User: A tyrosine on one strand of my target, a DUF5655 domain-containing protein from an unclassified Microbacterium, lies against a nanobody's CDR2 loop. How do mutations there and nearby change the fit?

Target: MDQEPTVEQYLDGKSPEVVALYDRFIELAEGCGPFIYSVNKSAITIKGTRRGFAGVVPGDDHLRGYLDLTRAIGADPRIQRSAPYESRLFVNYFRVTSLDEMDDTFAQWLAEAYEVGRGAHLAGPKQR

Starting nanobody: EVQLVESGGGLVQAGGSLRLSCVASGIDIDFLVMAWYRQPPGNERDWVATIRRESTKYADSVKGRFTVSRDNAKNTLYLQMNSLEPEDTATYYCWDQWDDIWGQGTLVTVSS

Co-folded model of the target and the binder:
């Protein structure tokens, strides 16, 4: 019988460096406000009061993930790709290998994503 | 390690229907932006459709005729093509936008 994986199972076998990256990401997310985990086979995702807004996939020597924002993040080596997926949302895929990459700028991106998790994008100006 | 394999292409008469499959291995597709593109003979690849979770988008030329969907349990992306026209003739590719990985393609030929 297949069970949904736990965060602990996702992190099993990962290096201390990758676990530290995960912990930093969660620390930054906790700084934004309350959220809940939605862990599945593909990712450790986090949800605000209205919807999911971010997710992470620990790798062997890096942390991959995504941030749902109302914009595409511009050129930055941490952002692998951005794509629209709803009328007001963009998924921004990131990859980080060091704690230094999760700086104030990254924290700002995560705060923007958190507002999407609260549904703030539904109350903002409409785009044509 | 990440692989996408398209299937379901073939020869079909105008007005007919066909369902393409894209089986992914080495990555789970349920949180990804994935897309179908097509390359008509002698032309560039054209975007067809994009899906993430419940959100779908379509090129104007296929809107109302094509439907993109997925089955997360089978890790498979689908493209249902209805009311096919000769101009839909192309090699169809699925794309994992995150990893920038393409499948090998499946040929669809629509005869008049």
């Amino acid at each position: 019988m297949d069970q949904e994986p736990t965060v602990e199972q996702y992190l099993d076998g990962k290096s201390p460096e990758v676990v530290a990256l995960y912990d930093r990401f969660i620390e930054l997310a906790e700084g934004c406000g309350p959220f809940i985990y939605s862990v599945n086979k593909s990712a450790i995702t986090i949800k605000g009061t209205r919807r999911g807004f971010a997710g992470v996939v620990p790798g062997d020597d890096h942390l991959r993930g995504y941030l749902d924002l109302t914009r595409a993040i511009g050129a930055d080596p941490r952002i692998q790709r951005s794509a629209p997926y709803e009328s007001r949302l963009f998924v921004n895929y990131f990859r980080v290998t060091s704690l230094d990459e999760m700086d104030d700028t990254f924290a700002q991106w995560l705060a923007e994503a958190y507002e999407v998790g609260r549904g703030a994008h539904l109350a903002g100006p409409k785009q044509r | 390690e990440v692989q996408l394999v398209e299937s379901g292409g073939g020869l079909v008469q105008a007005g007919g229907s066909l369902r393409l499959s894209c089986v992914a291995s080495g990555i789970d597709i349920d949180f990804l932006v994935m897309a179908w593109y097509r390359q008509p003979p002698g032309n560039e690849r054209d975007w067809v459709a994009t899906i993430r979770r419940e959100s779908t988008k379509y090129a104007d030329s296929v809107k109302g005729r094509f439907t993109v969907s997925r089955d997360n349990a089978k890790n498979t992306l689908y493209l249902q093509m209805n009311s096919l026209e000769p101009e839909d003739t192309a090699t169809y590719y699925c794309w994992d936008q995150w990893d920038d990985i393409w499948g090998q393609g499946t040929l669809v030929t629509v005869s008049s």

Advisor: That tyrosine is the target's Y85, counting sequentially along each chain rather than by an antibody scheme. Every structure and outcome here is a model's prediction, with no binding measurements behind it. Mutations are always in the nanobody, and each variant is compared with the parent sequence, the best design so far.

User: Take L32F/R52L/R53N. In CDR1, L32 grazes target Y93. In CDR2, R52 lies against target Y66, Y85 and V91 and forms a salt bridge with D68, while R53 hydrogen-bonds to target Y66 near the like-charged R51.

Advisor: It ranks worse, with no reliable pose. Leucine cannot pair with target D68, which may matter, though the three mutations cannot be separated.

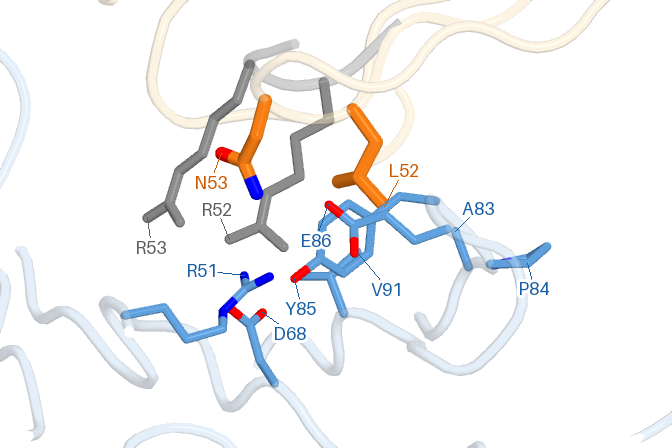
R52L and R53N near target R51, D68 and Y85, overlaid on the parent's pose, with old side chains gray, new ones orange and target residues blue. Throughout, dashed lines are the polar contacts of just the one model drawn; the text follows the consensus of the predictions, so the two can differ.

User: What about R52Y/D100N? D100, in CDR3, rests on target R81 and forms a salt bridge with it.

Advisor: The predicted effect is positive, and this becomes the parent sequence. Y52 hydrogen-bonds to target D68 and packs against Y85 and V91, while N100 still rests on target R81. The nanobody's D28 and F31 gain hydrogen bonds to target K41 and Y93, respectively. Tyrosine plausibly suits this partly greasy, partly polar patch, but either mutation could be responsible.

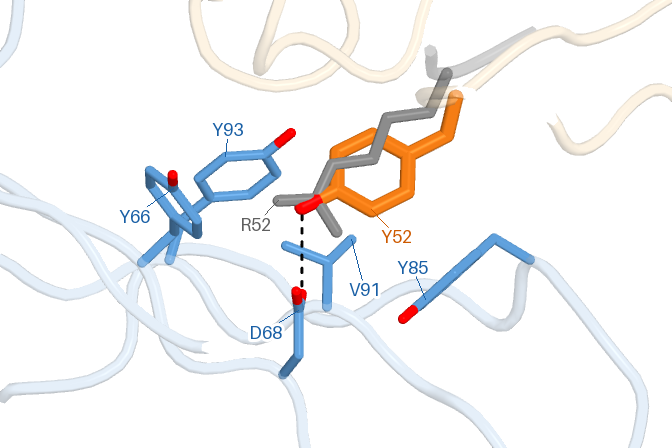
R52Y among target Y66, D68, Y85, V91 and Y93.

User: And D30T/F31M/N100G? In CDR1, D30 brushes target N40, and F31 covers target A43, V57 and Y66. N100 leans on target R81.

Advisor: This variant ranks far worse and cannot be placed with confidence. Flexible methionine may fill the hydrophobic patch less well than a ring, and glycine leaves no side chain against target R81.

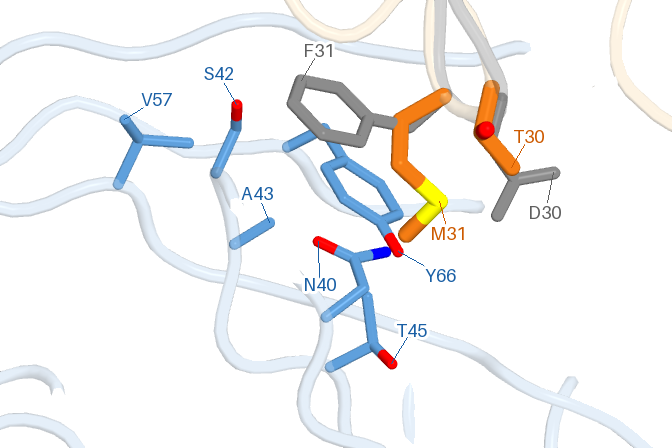
F31M and D30T near target N40, A43, V57 and Y66, overlaid on the parent's pose.

User: F31N/Y52K/W98F changes those two CDR1 and CDR2 rings, plus W98 in CDR3, which lies across target V57, R64, G65 and Y93 and hydrogen-bonds to Q80 and R81. What happens?

Advisor: The predicted effect is strongly negative, leaving no dependable pose. Two rings disappear and a third shrinks, so lost packing is a likely cause.

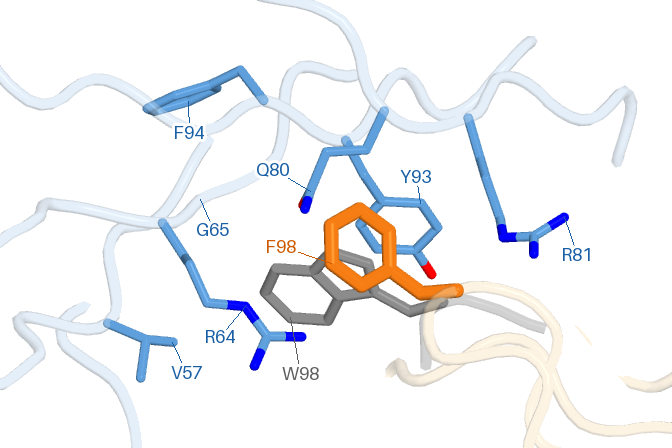
W98F near target V57, R64, G65 and Y93, overlaid on the parent's pose.

User: How does L32W/K57F/W98Q fare? L32 skims target Y93, K57 in CDR2 rests on target Y85, and W98 has that broad footprint.

Advisor: Far worse than the parent, and its placement is uncertain. Glutamine probably cannot replace tryptophan's flat surface, although the two added rings could also interfere.

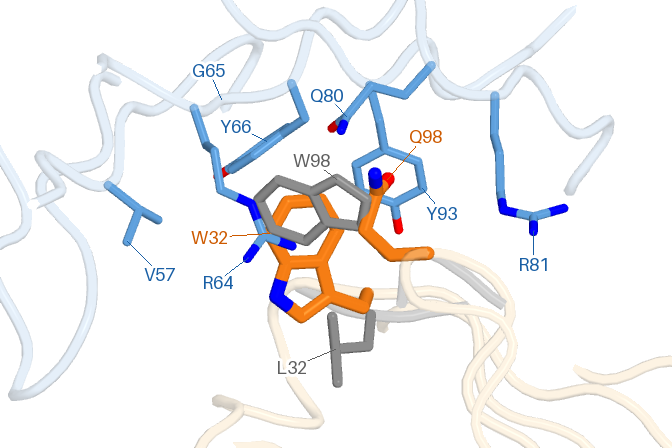
W98Q and L32W near target R64, G65 and Y93, overlaid on the parent's pose.

User: Consider I27D/D28N in CDR1. I27 lightly touches target S42 and R64, and D28 hydrogen-bonds to the target loop at K41 and S42.

Advisor: It ranks far worse, without a trustworthy pose. Neutral asparagine may hold that loop less well, or a charge replacing I27 may unsettle CDR1.

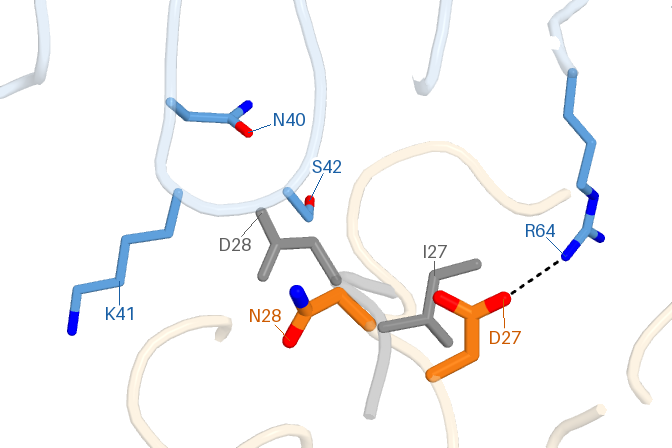
D28N and I27D near target N40, K41, S42 and R64.

User: What does D28G/R53K/D99E do? D28 holds that loop, R53 now contacts target Y66 and forms a salt bridge with D68, and D99 in CDR3 pairs with target R64.

Advisor: Its predicted effect is strongly negative, and no clear pose emerges. Two mutations preserve charge but alter geometry, while glycine removes D28's side-chain hydrogen bonding. Any of these could contribute.

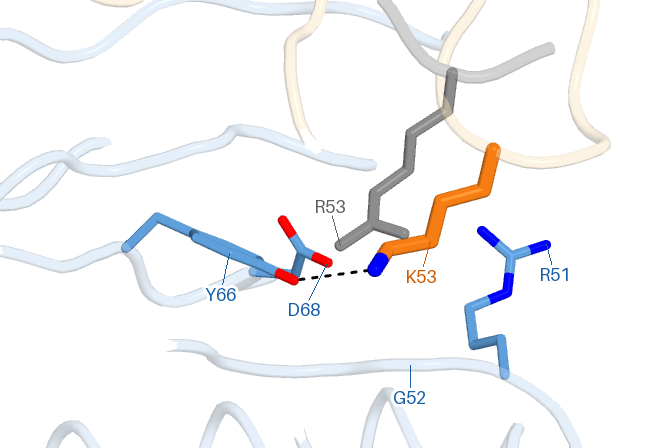
R53K near target R51, G52, Y66 and D68.

User: And K57M alone, where lysine lies against target Y85?

Advisor: That ranks worse, and the pose is unreliable. Methionine should also be able to lie against a ring, so the contacts offer no explanation.

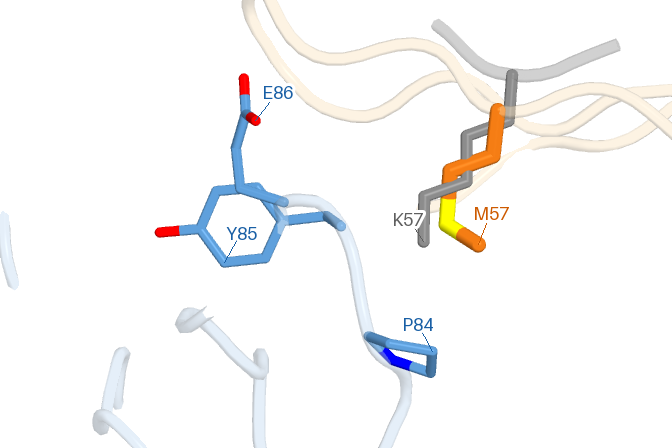
K57M beside target P84, Y85 and E86.

User: How about D28K/Q97L? D28 bonds to target K41 and S42, and Q97 in CDR3 makes a backbone hydrogen bond to target R81.

Advisor: The predicted effect is negative, with no convincing pose. Lysine cannot accept hydrogen bonds as aspartate does and may repel target K41, but leucine's share is unknown.

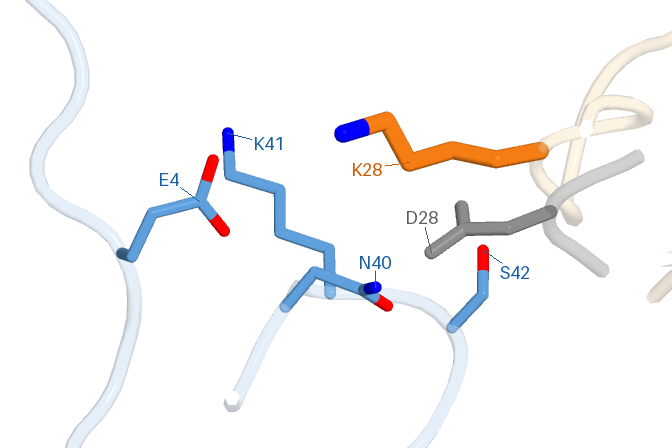
D28K near target E4, N40, K41 and S42.

User: What of L32I by itself? The leucine only grazes target Y93.

Advisor: It ranks far worse and has no dependable placement. So slight a contact does not explain this; branching nearer the backbone might alter CDR1's shape in this parent.

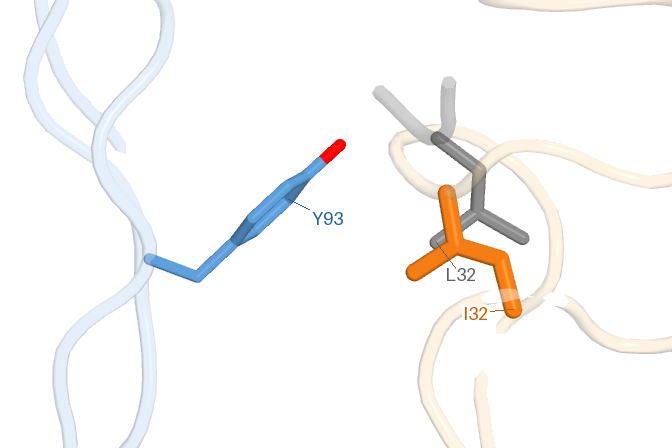
L32I beside target Y93.

User: Take R53Y/S55N in CDR2. R53 reaches target Y66 and D68, while S55 touches target Y85 and E86 and hydrogen-bonds to Y85's backbone.

Advisor: The predicted effect is strongly negative, and the pose is uncertain. Asparagine may be too large for serine's close approach, or tyrosine may fit poorly; neither is isolated.

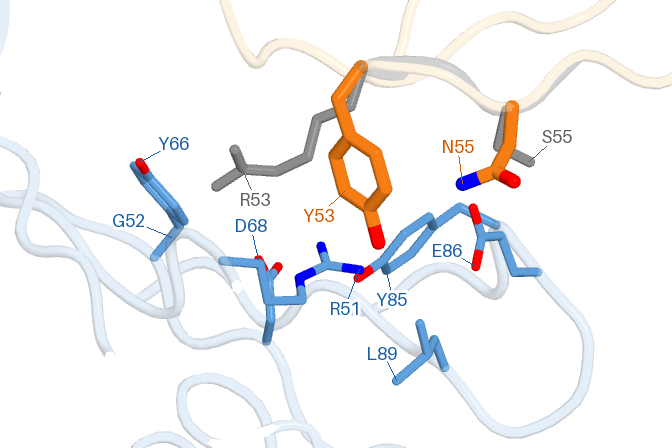
R53Y and S55N near target Y66, D68, Y85 and E86, overlaid on the parent's pose.

User: And D28R/L32P, replacing the aspartate at target K41 and S42 and the leucine near target Y93?

Advisor: This ranks far worse, lacking a credible pose. Arginine brings positive charge toward target K41, and proline restricts the backbone, so either might disturb CDR1.

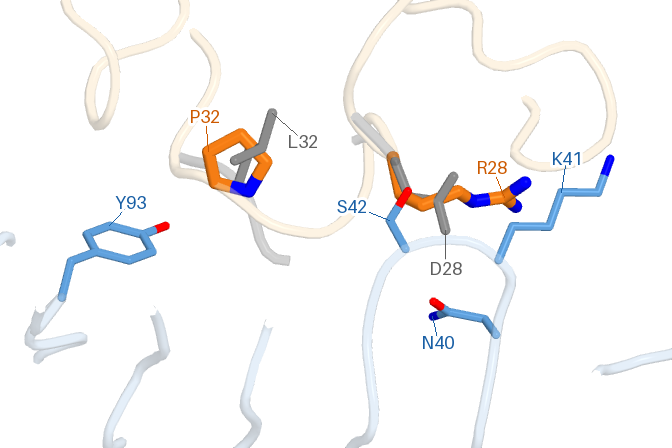
D28R and L32P near target K41, S42 and Y93, overlaid on the parent's pose.

User: What about R53F/K57M/Q97A? R53 contacts target Y66 and D68 near R51, K57 rests on target Y85, and Q97 bonds through its backbone to target R81.

Advisor: It ranks far better and becomes the parent sequence. F53 lightly touches target T45 and Y66, M57 spreads across target P84, Y85 and E86, and A97 keeps the backbone bond. Elsewhere, the nanobody's V33 gains packing on target V91, S55 shifts its hydrogen bond from target Y85 to E86, W98 trades a bond to target Q80 for one to R64, and F31 loses its bond to target Y93.

Removing a positive charge near target R51 may help. K57M ranks worse alone, so the gain apparently depends on one or both of its companions.

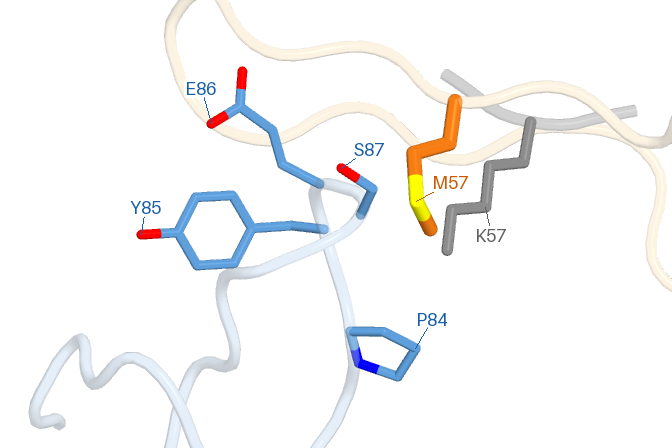
K57M beside target P84, Y85, E86 and S87.

User: What does L32I do in this parent, where leucine still just brushes target Y93?

Advisor: Here the predicted effect is positive, and the mutation is carried forward. I32 touches target Y93 just as lightly, so contacts do not explain the reversal. Its effect evidently depends on the surrounding sequence.

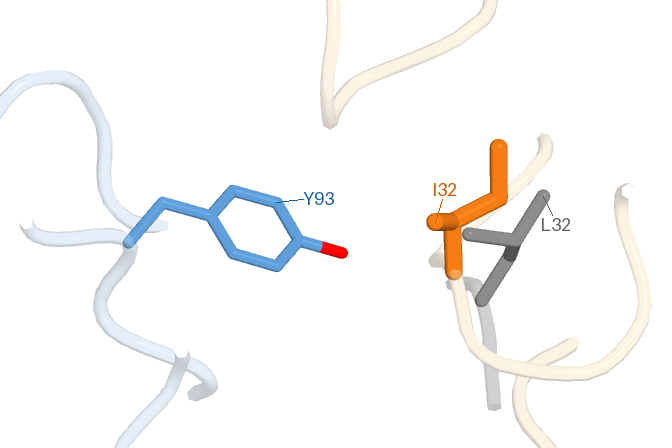
L32I next to target Y93.

User: And I32F/Y52I? I32 skims target Y93, while Y52 sits against target Y66, D68, Y85 and V91, hydrogen-bonding to D68.

Advisor: The variant ranks far worse, with no reliable pose. Isoleucine has neither tyrosine's ring nor its hydroxyl, a plausible loss, though F32 might also crowd CDR1.

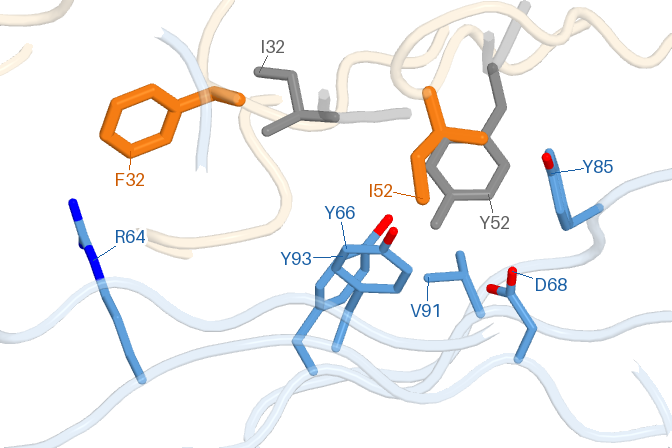
Y52I and I32F near target Y66, D68, Y85, V91 and Y93.

User: How does A97R/N100D do? A97 bonds through its backbone to target R81, and N100 rests on that same arginine.

Advisor: The predicted effect is strongly negative, and placement is unclear. Although D100 could restore the original salt bridge, R97 puts a bulky positive group near target R81, which may outweigh it.

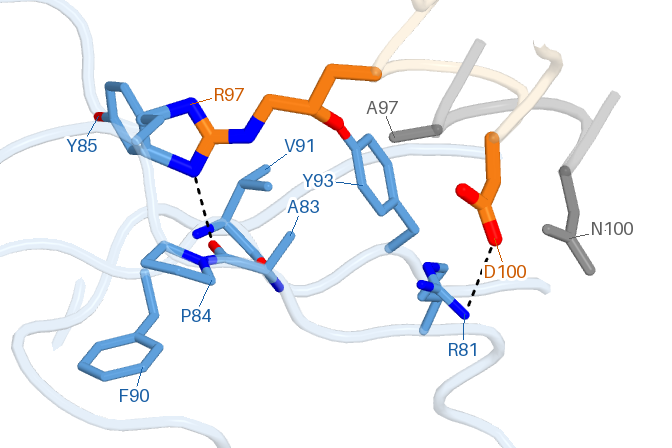
A97R and N100D near target R81, A83, Y85 and Y93.

User: Which design is best overall, and what does this target want?

Advisor: The best carries L32I/R52Y/R53F/K57M/Q97A/D100N. It ranks far better than the start, with a confidently predicted interface.

Final nanobody: EVQLVESGGGLVQAGGSLRLSCVASGIDIDFIVMAWYRQPPGNERDWVATIYFESTMYADSVKGRFTVSRDNAKNTLYLQMNSLEPEDTATYYCWDAWDNIWGQGTLVTVSS

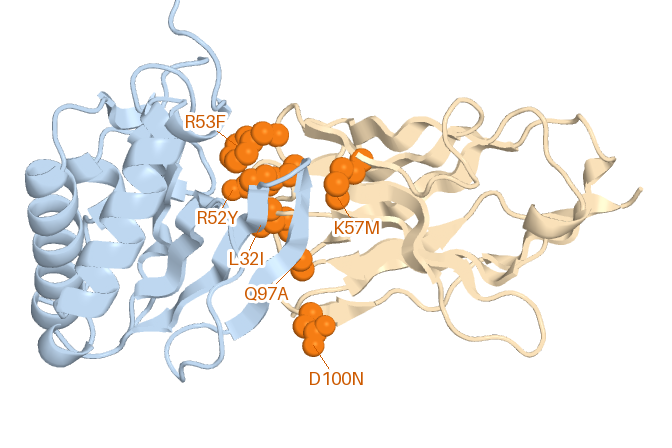
The final complex, with the target pale blue, the nanobody pale orange and side chains that differ from the start as orange spheres.

The predictions favor aromatic side chains across the target's strands: F31 on target A43 and V57, W98 over target V57, R64, G65 and Y93, and Y52 among target Y66, Y85 and V91, with a hydrogen bond to D68. Around them, F53 meets target Y66, while T50, S55 and M57 gather on target Y85. At the edges, D28 and D30 hydrogen-bond to target S42, and W95, a small A97 and a neutral N100 contact target R81.

They disfavor variants that replace F31, Y52 or W98, remove D28, or add positive charge near target K41 or R81, although all that evidence comes from combined mutations. I32 and M57 are favored only alongside the other retained mutations, so neither should be assumed to help alone.